The target was a ParB/Sulfiredoxin domain-containing protein from Cyanophyceae.

Target sequence: MPQTQRVSLSEIRHVDRSELRESRLNTLLNGYLPFEKVLESSSDPIALYPGTKPYDICDGRHRIYLARQKGYSSVSVVFA

Starting nanobody: EVQLVESGGGLVQAGGSLRLSCVASGIGTFTPFMAWYRQPPGNERDWVATILGDRTRYADSVKGRFTVSRDNAKNTLYLQMNSLEPEDTATYYCWDVRKNIWGQGTLVTVSS

This is the structural model for those sequences.
């Protein structure tokens, strides 16, 4: 049974720049792998807490922030 | 390869308590990102609780009654369940979120 689901970025809480680390943003932007590969990683999935929308973020704030800036409409997530 | 094995389930009267264990065995240990899910008979799996490092979060239906904890020395994840209700009857699963590994489950039956 697949655990991943595609969730619209509009359904996820806002991420303020002040919650983010510059070193992590730089690693995501300047790393060896294309951002799309990091965004859709099965071994390090973006994780949201189950509940009411907008979903709170368990893990993956930096990737969600950058995905919004890059114009993505949705991301694959796990609920945990 | 790591395997997860839940234990501690059984039959308990409403108002009672149980502590579930989830042990990682084989080569490897838990990652910091673990969760408990449960599947009531004839229903889908429902989220119960998450632990990521020091952070914990609970489903509203169990908040205040259930507590997740970890003993790294024993490579064991716990779910303490207090004030059990018949609606808590389910098979309980632990999940290592990053490894995407589920245990086989342990059945909890709460009688009225």
């Amino acid at each position: 049974m697949p655990q991943t689901q595609r969730v619209s970025l509009s359904e996820i809480r806002h991420v303020d720049r002040s919650e983010l680390r510059e070193s992590r943003l730089n690693t995501l932007l300047n790393g060896y792998l294309p951002f799309e590969k990091v965004l859709e990683s099965s071994s390090d999935p973006i994780a949201l807490y189950p509940g009411t929308k907008p979903y709170d973020i368990c893990d993956g704030r930096h990737r969600i922030y950058l995905a919004r800036q890059k114009g993505y409409s949705s991301v694959s997530v796990v609920f945990a | 390869e790591v395997q997860l094995v839940e234990s501690g389930g059984g039959l308990v009267q409403a108002g009672g308590s149980l502590r579930l264990s989830c042990v990682a065995s084989g080569i490897g240990t838990f990652t910091p990102f673990m969760a408990w899910y449960r599947q009531p008979p004839g229903n889908e799996r429902d989220w119960v609780a998450t632990i990521l490092g020091d952070r914990t979060r609970y489903a509203d239906s169990v908040k205040g009654r259930f507590t997740v904890s970890r003993d790294n020395a024993k490579n064991t994840l716990y779910l303490q369940m207090n004030s059990l209700e018949p609606e808590d009857t389910a098979t309980y699963y632990c999940w290592d979120v990053r490894k995407n590994i589920w245990g086989q489950g342990t059945l909890v039956t709460v009688s009225s």

All structures and outcomes here were computed rather than measured, with effects on binding judged by scoring predicted complexes.

The first variant was p.Arg57Lys, in the nanobody's CDR2 (residues are numbered sequentially along each chain). Arg57 lay against the target's Tyr49 and formed a salt bridge with its Asp56. The change was predicted to boost binding, and this became the working design. Lysine kept both interactions, while the binder's Asn100 gained contact with target Met1. Less favorably, binder Trp47 left target Ala80, and binder Arg55 sat near the target's like-charged Arg61. These mixed shifts did not clearly explain the gain.

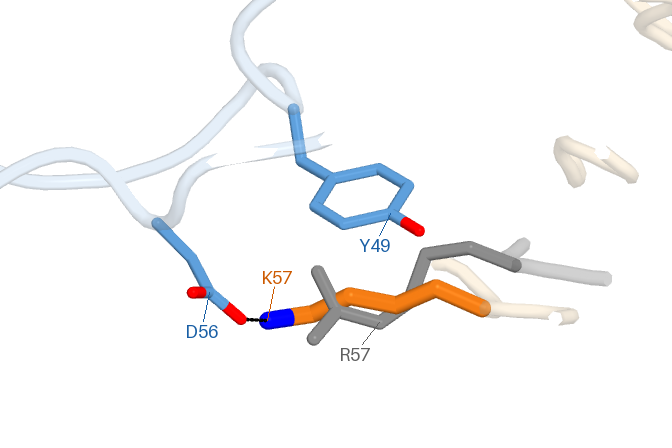
The p.Arg57Lys change beside target Tyr49 and Asp56, with the old side chain in gray, the new one in orange and target residues in blue. In every panel, a dashed line is a polar contact in that particular model; a bond that most other predictions lack is treated as absent in the text.

Next came p.Asn100Asp in CDR3, where the asparagine touched target Met1 and Pro2 and made a hydrogen bond to the Met1 backbone. The variant was about level by the score and was not kept. Aspartate, similar in shape, retained the packing without the hydrogen bond, suggesting that the bond mattered little.

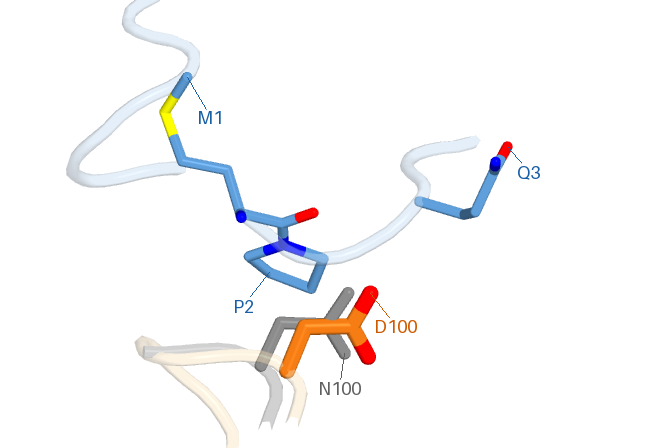
The p.Asn100Asp change with target Met1, Pro2 and Gln3.

The same change returned in p.Thr29Asp/p.Thr31Ser/p.Gly53Asp/p.Asn100Asp. Thr29 and Thr31 in CDR1 and Gly53 in CDR2 had no consistent contact with the target. Superior by the score, this variant became the working design with all four changes. The three replacements in CDR1 and CDR2 also made no lasting contact, and Asp100 again rested on target Met1 and Pro2. An indirect effect on loop shape or overall charge was possible, but no single change could be credited.

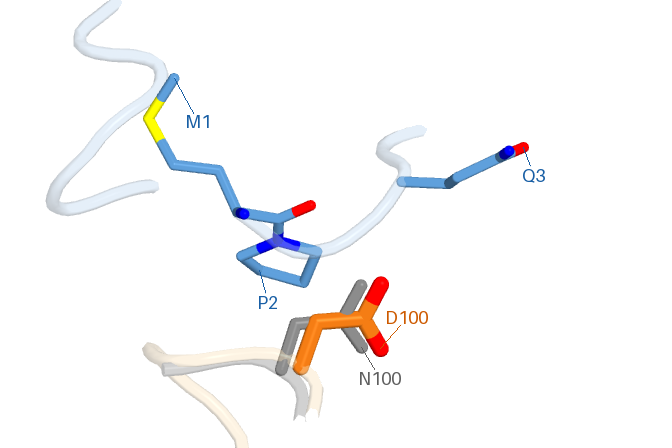
The p.Asn100Asp change from this combination, near target Met1, Pro2 and Gln3.

In CDR3, p.Arg98Leu replaced an arginine that formed salt bridges with target Asp44 and Asp59. Predicted binding diminished, and the variant was dropped. Leucine settled against target Pro45, and the binder's Arg55 took up a salt bridge with Asp59. Neither apparently made up for losing a positive charge between two acidic residues.

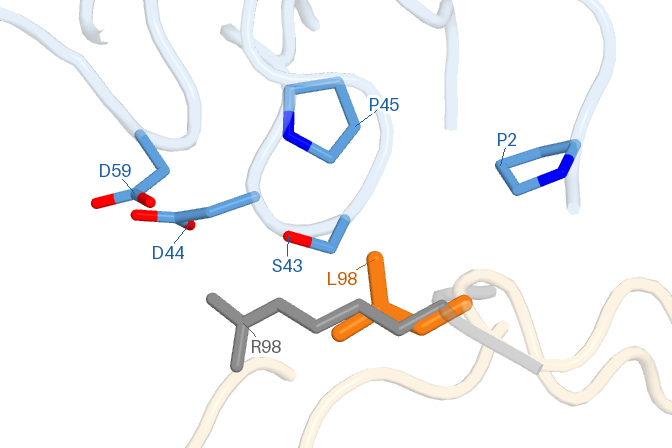
The p.Arg98Leu change among target Ser43, Asp44, Pro45 and Asp59.

Its neighbor was changed in p.Lys99Tyr. Lys99 only grazed target Met1. This variant was far inferior by the score and was set aside. Tyrosine found no stable partner, and the binder shifted on the target, separating its Trp47 from target Tyr49 and its Arg98 from target Asp59. Lys99 may have helped set the loop's position despite touching so little.

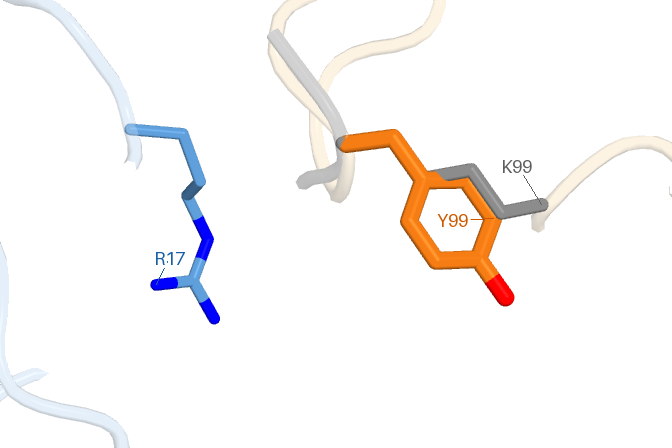
The p.Lys99Tyr change and target Arg17, with the old binder laid onto the new pose.

In CDR1, p.Phe33Tyr added a hydroxyl to a ring that packed against target Ala47, Cys58 and Ala80. The change was predicted to diminish binding sharply and was discarded. The complex could no longer be modelled with confidence. That small, mostly nonpolar patch probably accommodated neither extra length nor a polar tip.

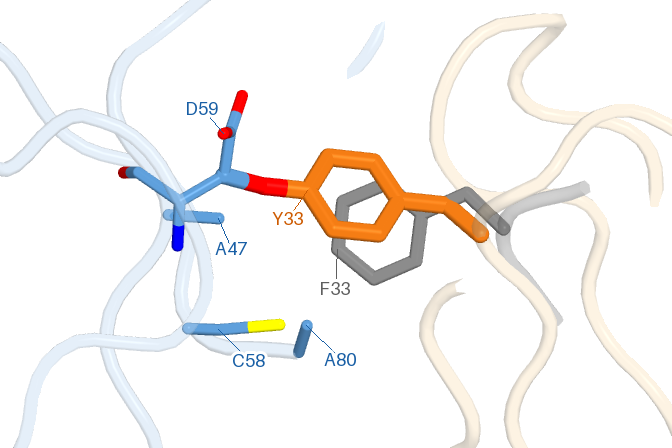
The p.Phe33Tyr change with target Ala47, Cys58, Asp59 and Ala80.

The variant p.Thr50Ile/p.Leu52Gln/p.Val97Ile/p.Arg98Ile spanned CDR2 and CDR3. Thr50 touched target Tyr49 and Ala80 and hydrogen-bonded to the Ala80 backbone, while Leu52 lay on target Cys58 and Asp59. Val97 covered target Val78 and Ala80, and Arg98 held its two salt bridges. The result was far inferior by the score and was not kept. No reliable binding pose emerged. Losing Arg98 had already been costly alone, but the threonine's hydroxyl and the leucine's nonpolar surface were gone too, so the blame could not be divided.

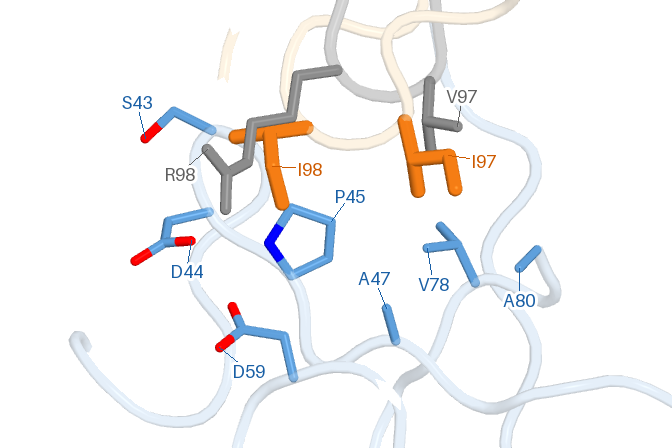
The p.Arg98Ile and p.Val97Ile changes near target Asp44, Asp59, Val78 and Ala80.

Another combination, p.Phe33Asn/p.Leu52His/p.Val97Phe/p.Asp100Lys, altered three nonpolar residues that together covered target Ala47, Cys58, Asp59, Val78 and Ala80, plus the aspartate on target Met1 and Pro2. Predicted binding fell steeply, and the working design stood. Again the binder could not be placed with confidence. Two hydrophobic side chains had become polar, a third had grown and a charge had reversed, any of which might have spoiled the fit.

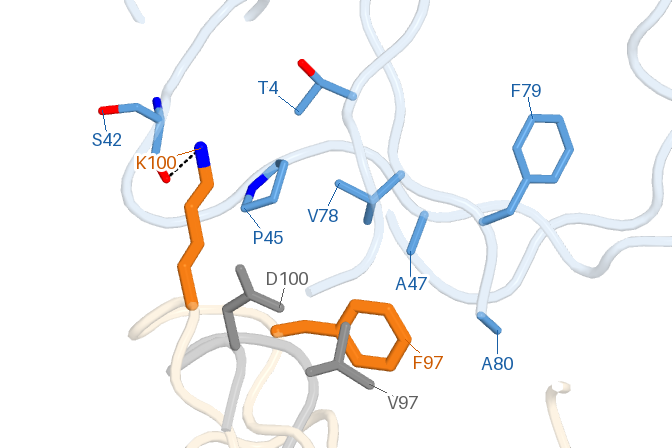
The p.Val97Phe and p.Asp100Lys changes near target Thr4, Ser42, Val78 and Ala80.

In p.Asp29Val/p.Phe30Leu/p.Arg55Lys/p.Asp100Arg, the two CDR1 residues had no regular target partner. Arg55 in CDR2 hydrogen-bonded to the backbone of target Cys58, close to target Arg61, and Asp100 touched target Met1 and Pro2. By the score this variant was far inferior, and it was dropped. Lys55 kept the hydrogen bond, while Arg100 reached the backbones of target Pro2 and Ser42 and packed on Pro2 and Val78. Target Ala80 gained the binder's framework Tyr37 as a partner, but lost its hydrogen bond with binder Thr50 and its packing with binder Trp95, possibly a poor exchange.

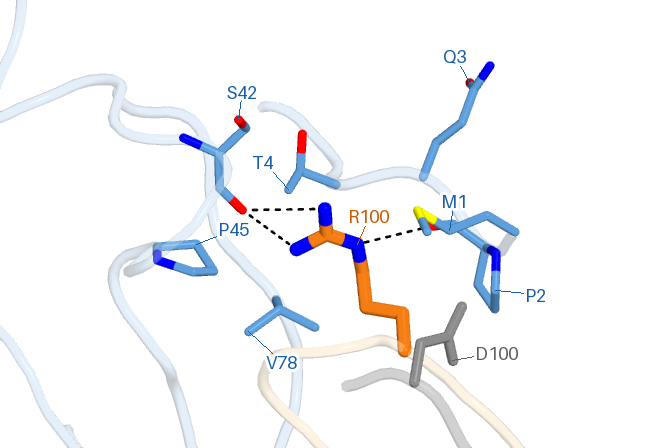
The p.Asp100Arg change from this combination, with target Met1, Pro2, Ser42 and Val78.

Then p.Asp100Arg was tried alone, replacing the aspartate on target Met1 and Pro2. It was predicted to diminish binding greatly and was not adopted. Arginine again touched target Pro2 and Val78 and bonded to the Ser42 backbone, and target Ala80 underwent the same exchange of partners. This one change was therefore enough to reproduce the rearrangement. The long, positive side chain seemed to gain its contacts at the expense of those around Ala80.

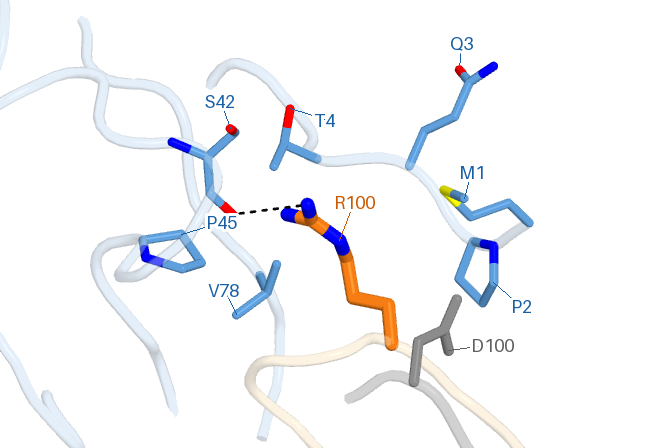
The lone p.Asp100Arg change with target Met1, Pro2, Ser42 and Val78.

With p.Arg98Asp, the residue bridging target Asp44 and Asp59 had its charge reversed. The variant was far inferior by the score and was discarded. No dependable pose was found. Leucine had merely removed the attraction, whereas aspartate likely added repulsion from both target carboxylates.

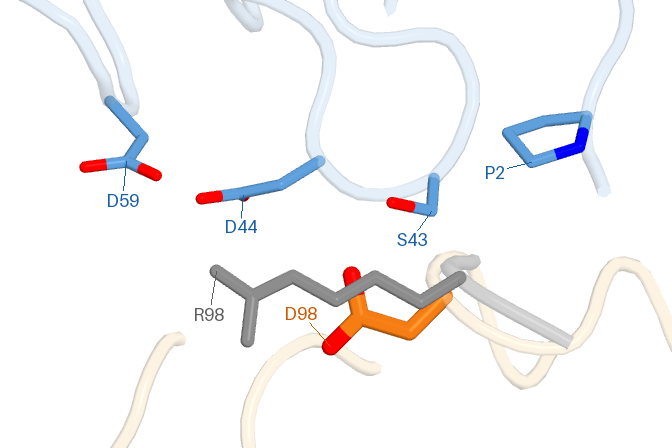
The p.Arg98Asp change near target Asp44 and Asp59, with the variant laid onto the earlier design's pose.

The change p.Lys57Pro replaced the lysine that lay on target Tyr49 and paired with target Asp56. A large loss of binding was predicted, so lysine stayed. The model gave no trustworthy placement. Proline lacks the reach and charge shared by lysine and arginine, and its ring may also have distorted the CDR2 backbone.

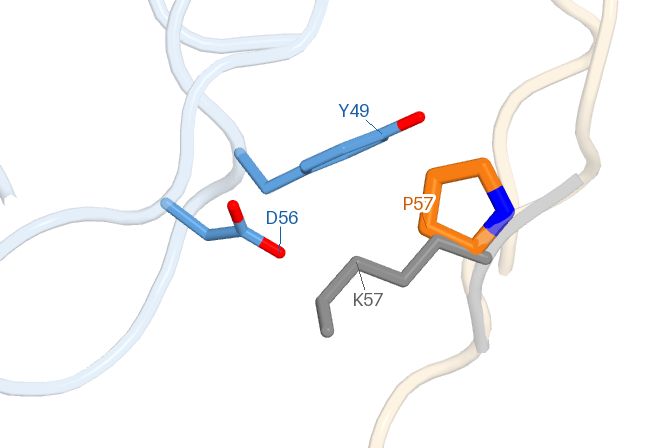
The p.Lys57Pro change near target Tyr49 and Asp56, with the variant laid onto the earlier design's pose.

The variant p.Phe33Ile/p.Thr50Ile/p.Arg98Asn/p.Asp100Gly changed the ring on target Ala47, Cys58 and Ala80, the threonine bonded to Ala80, the doubly bridged arginine and the aspartate on target Met1 and Pro2. It proved far inferior by the score and was dropped. Ile33 touched only target Cys58, and Ile50 packed on target Tyr49, Pro50 and Ala80 without a hydrogen bond. Asn98 and Gly100 merely brushed the target's N-terminus, and the binder's Trp47 and Trp95 lost packing. The missing polar anchors probably contributed, though no change was isolated.

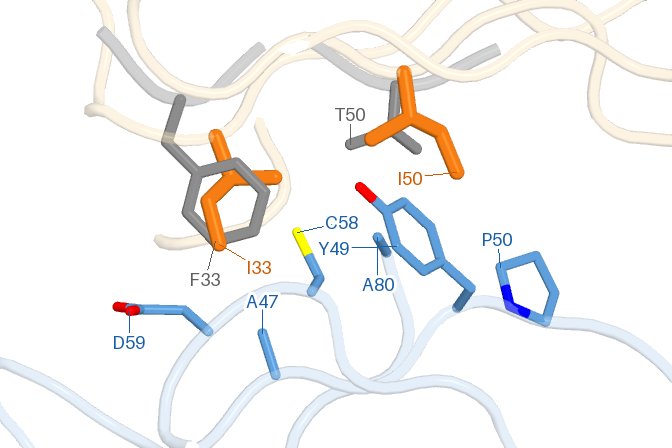
The p.Thr50Ile and p.Phe33Ile changes with target Tyr49, Pro50, Cys58 and Ala80.

Next was p.Phe33Leu/p.Asp54Gly/p.Arg55Lys/p.Asp100Arg. Phe33 and Arg55 both contacted target Cys58, Asp54 in CDR2 had no consistent partner, and Asp100 sat on target Met1 and Pro2. The set was predicted to diminish binding heavily and was not kept. Leu33 touched only Cys58, Lys55 lacked the hydrogen bond, and the binder's Leu52 left target Cys58 and Asp59. Arg100 reached target Gln3, Ser42 and Val78, and target Ala80 again traded binder Trp95 for Tyr37. Since Arg100 alone had been so costly, this result said little about the other changes.

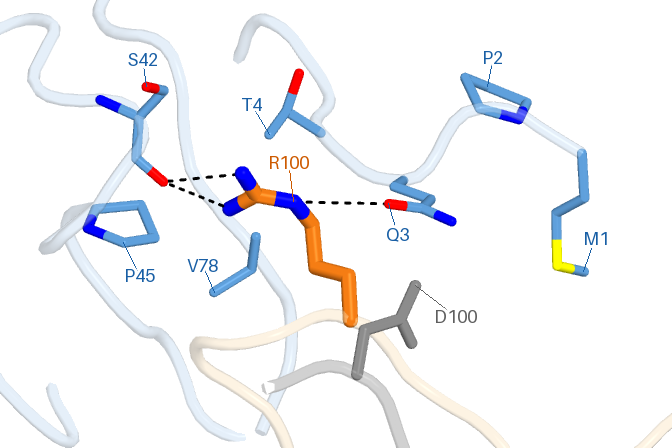
The p.Asp100Arg change from this combination, with target Gln3, Ser42 and Val78.

The single change p.Phe33Glu put an acid in place of the ring on target Ala47, Cys58 and Ala80. Far inferior by the score, it was set aside. The complex could not be predicted reliably. Burying a carboxylate against such a nonpolar surface would be expected to carry a high cost.

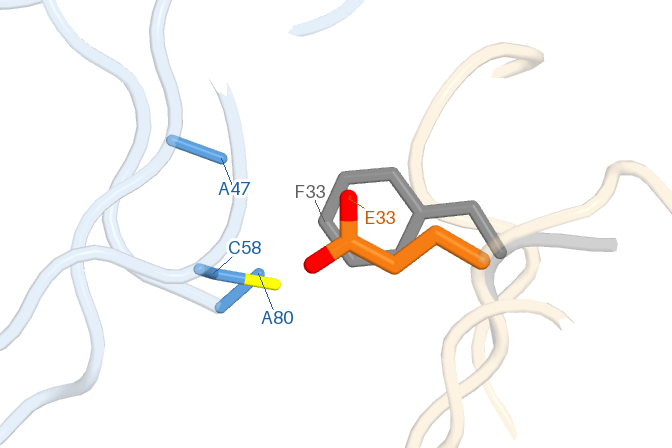
The p.Phe33Glu change near target Ala47, Cys58 and Ala80, with the variant laid onto the earlier design's pose.

The same ring, with the same three partners, was replaced in p.Phe33Leu, now on its own. This was predicted to boost binding, and the variant became the working design. Leucine only lightly touched target Ala47 and Cys58, so added contact did not explain the gain. A somewhat smaller nonpolar side chain may have let the surrounding interface settle more comfortably.

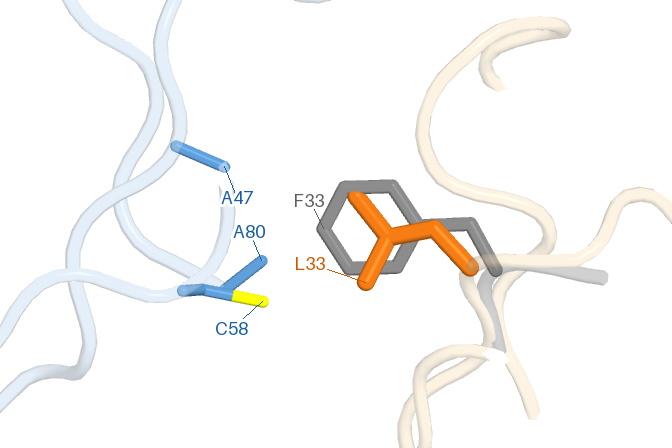
The p.Phe33Leu change with target Ala47, Cys58 and Ala80.

From there, p.Leu33Ala shortened the side chain that skimmed target Ala47 and Cys58. The variant was far inferior by the score, and leucine remained. Alanine made no lasting target contact, and the binder's Arg98 lost its salt bridge with target Asp59. Leucine's bulk had perhaps filled space and supported nearby residues, which a methyl group could not do.

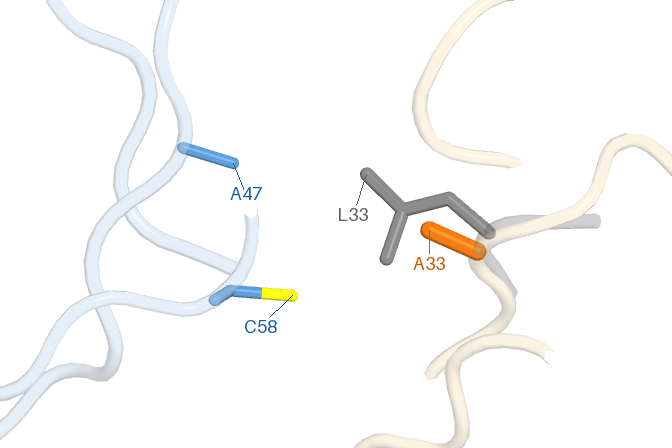
The p.Leu33Ala change with target Ala47 and Cys58.

The best design overall carried p.Thr29Asp/p.Thr31Ser/p.Phe33Leu/p.Gly53Asp/p.Arg57Lys/p.Asn100Asp. It was far superior to the starting nanobody by the score, and its interface was predicted with confidence.

Final sequence: EVQLVESGGGLVQAGGSLRLSCVASGIGDFSPLMAWYRQPPGNERDWVATILDDRTKYADSVKGRFTVSRDNAKNTLYLQMNSLEPEDTATYYCWDVRKDIWGQGTLVTVSS

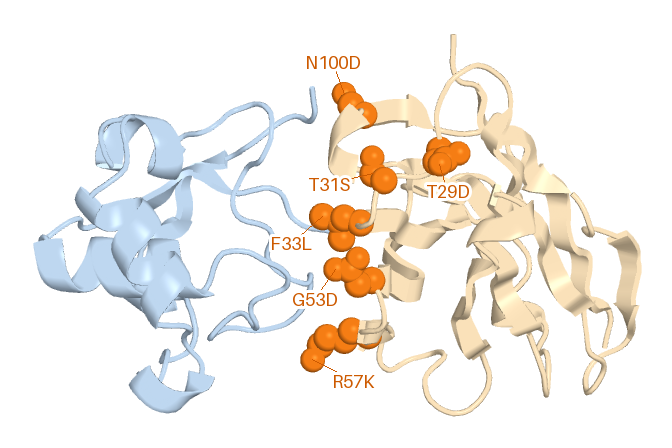
The whole final complex, with the target in pale blue, the binder in pale orange and side chains that differ from the start as orange spheres.

The predictions favored a binder with positive side chains facing the target's aspartates: Arg98 between Asp44 and Asp59, and lysine, ahead of arginine, at binder position 57 beside Asp56 and Tyr49. They also favored a close fit around the target's C-terminal residues. There, binder Tyr37 and Thr50 hydrogen-bonded to the backbones of Phe79 and Ala80, respectively, Trp95 packed on Ala80, and Val97 covered Val78 and Ala80. Binder Trp47 on target Tyr49 and Pro50, and Leu52 on target Cys58 and Asp59, completed the packing, although none of these six binder residues was changed alone.

At binder position 33, the models preferred a medium-sized nonpolar side chain, with leucine ahead of phenylalanine and both well ahead of tyrosine, glutamate or alanine. Position 100 suited a short aspartate or asparagine against target Met1 and Pro2. The changes to avoid, by these predictions, were arginine at 100, tyrosine at 99, proline at 57, and removing or reversing the positive charge at 98.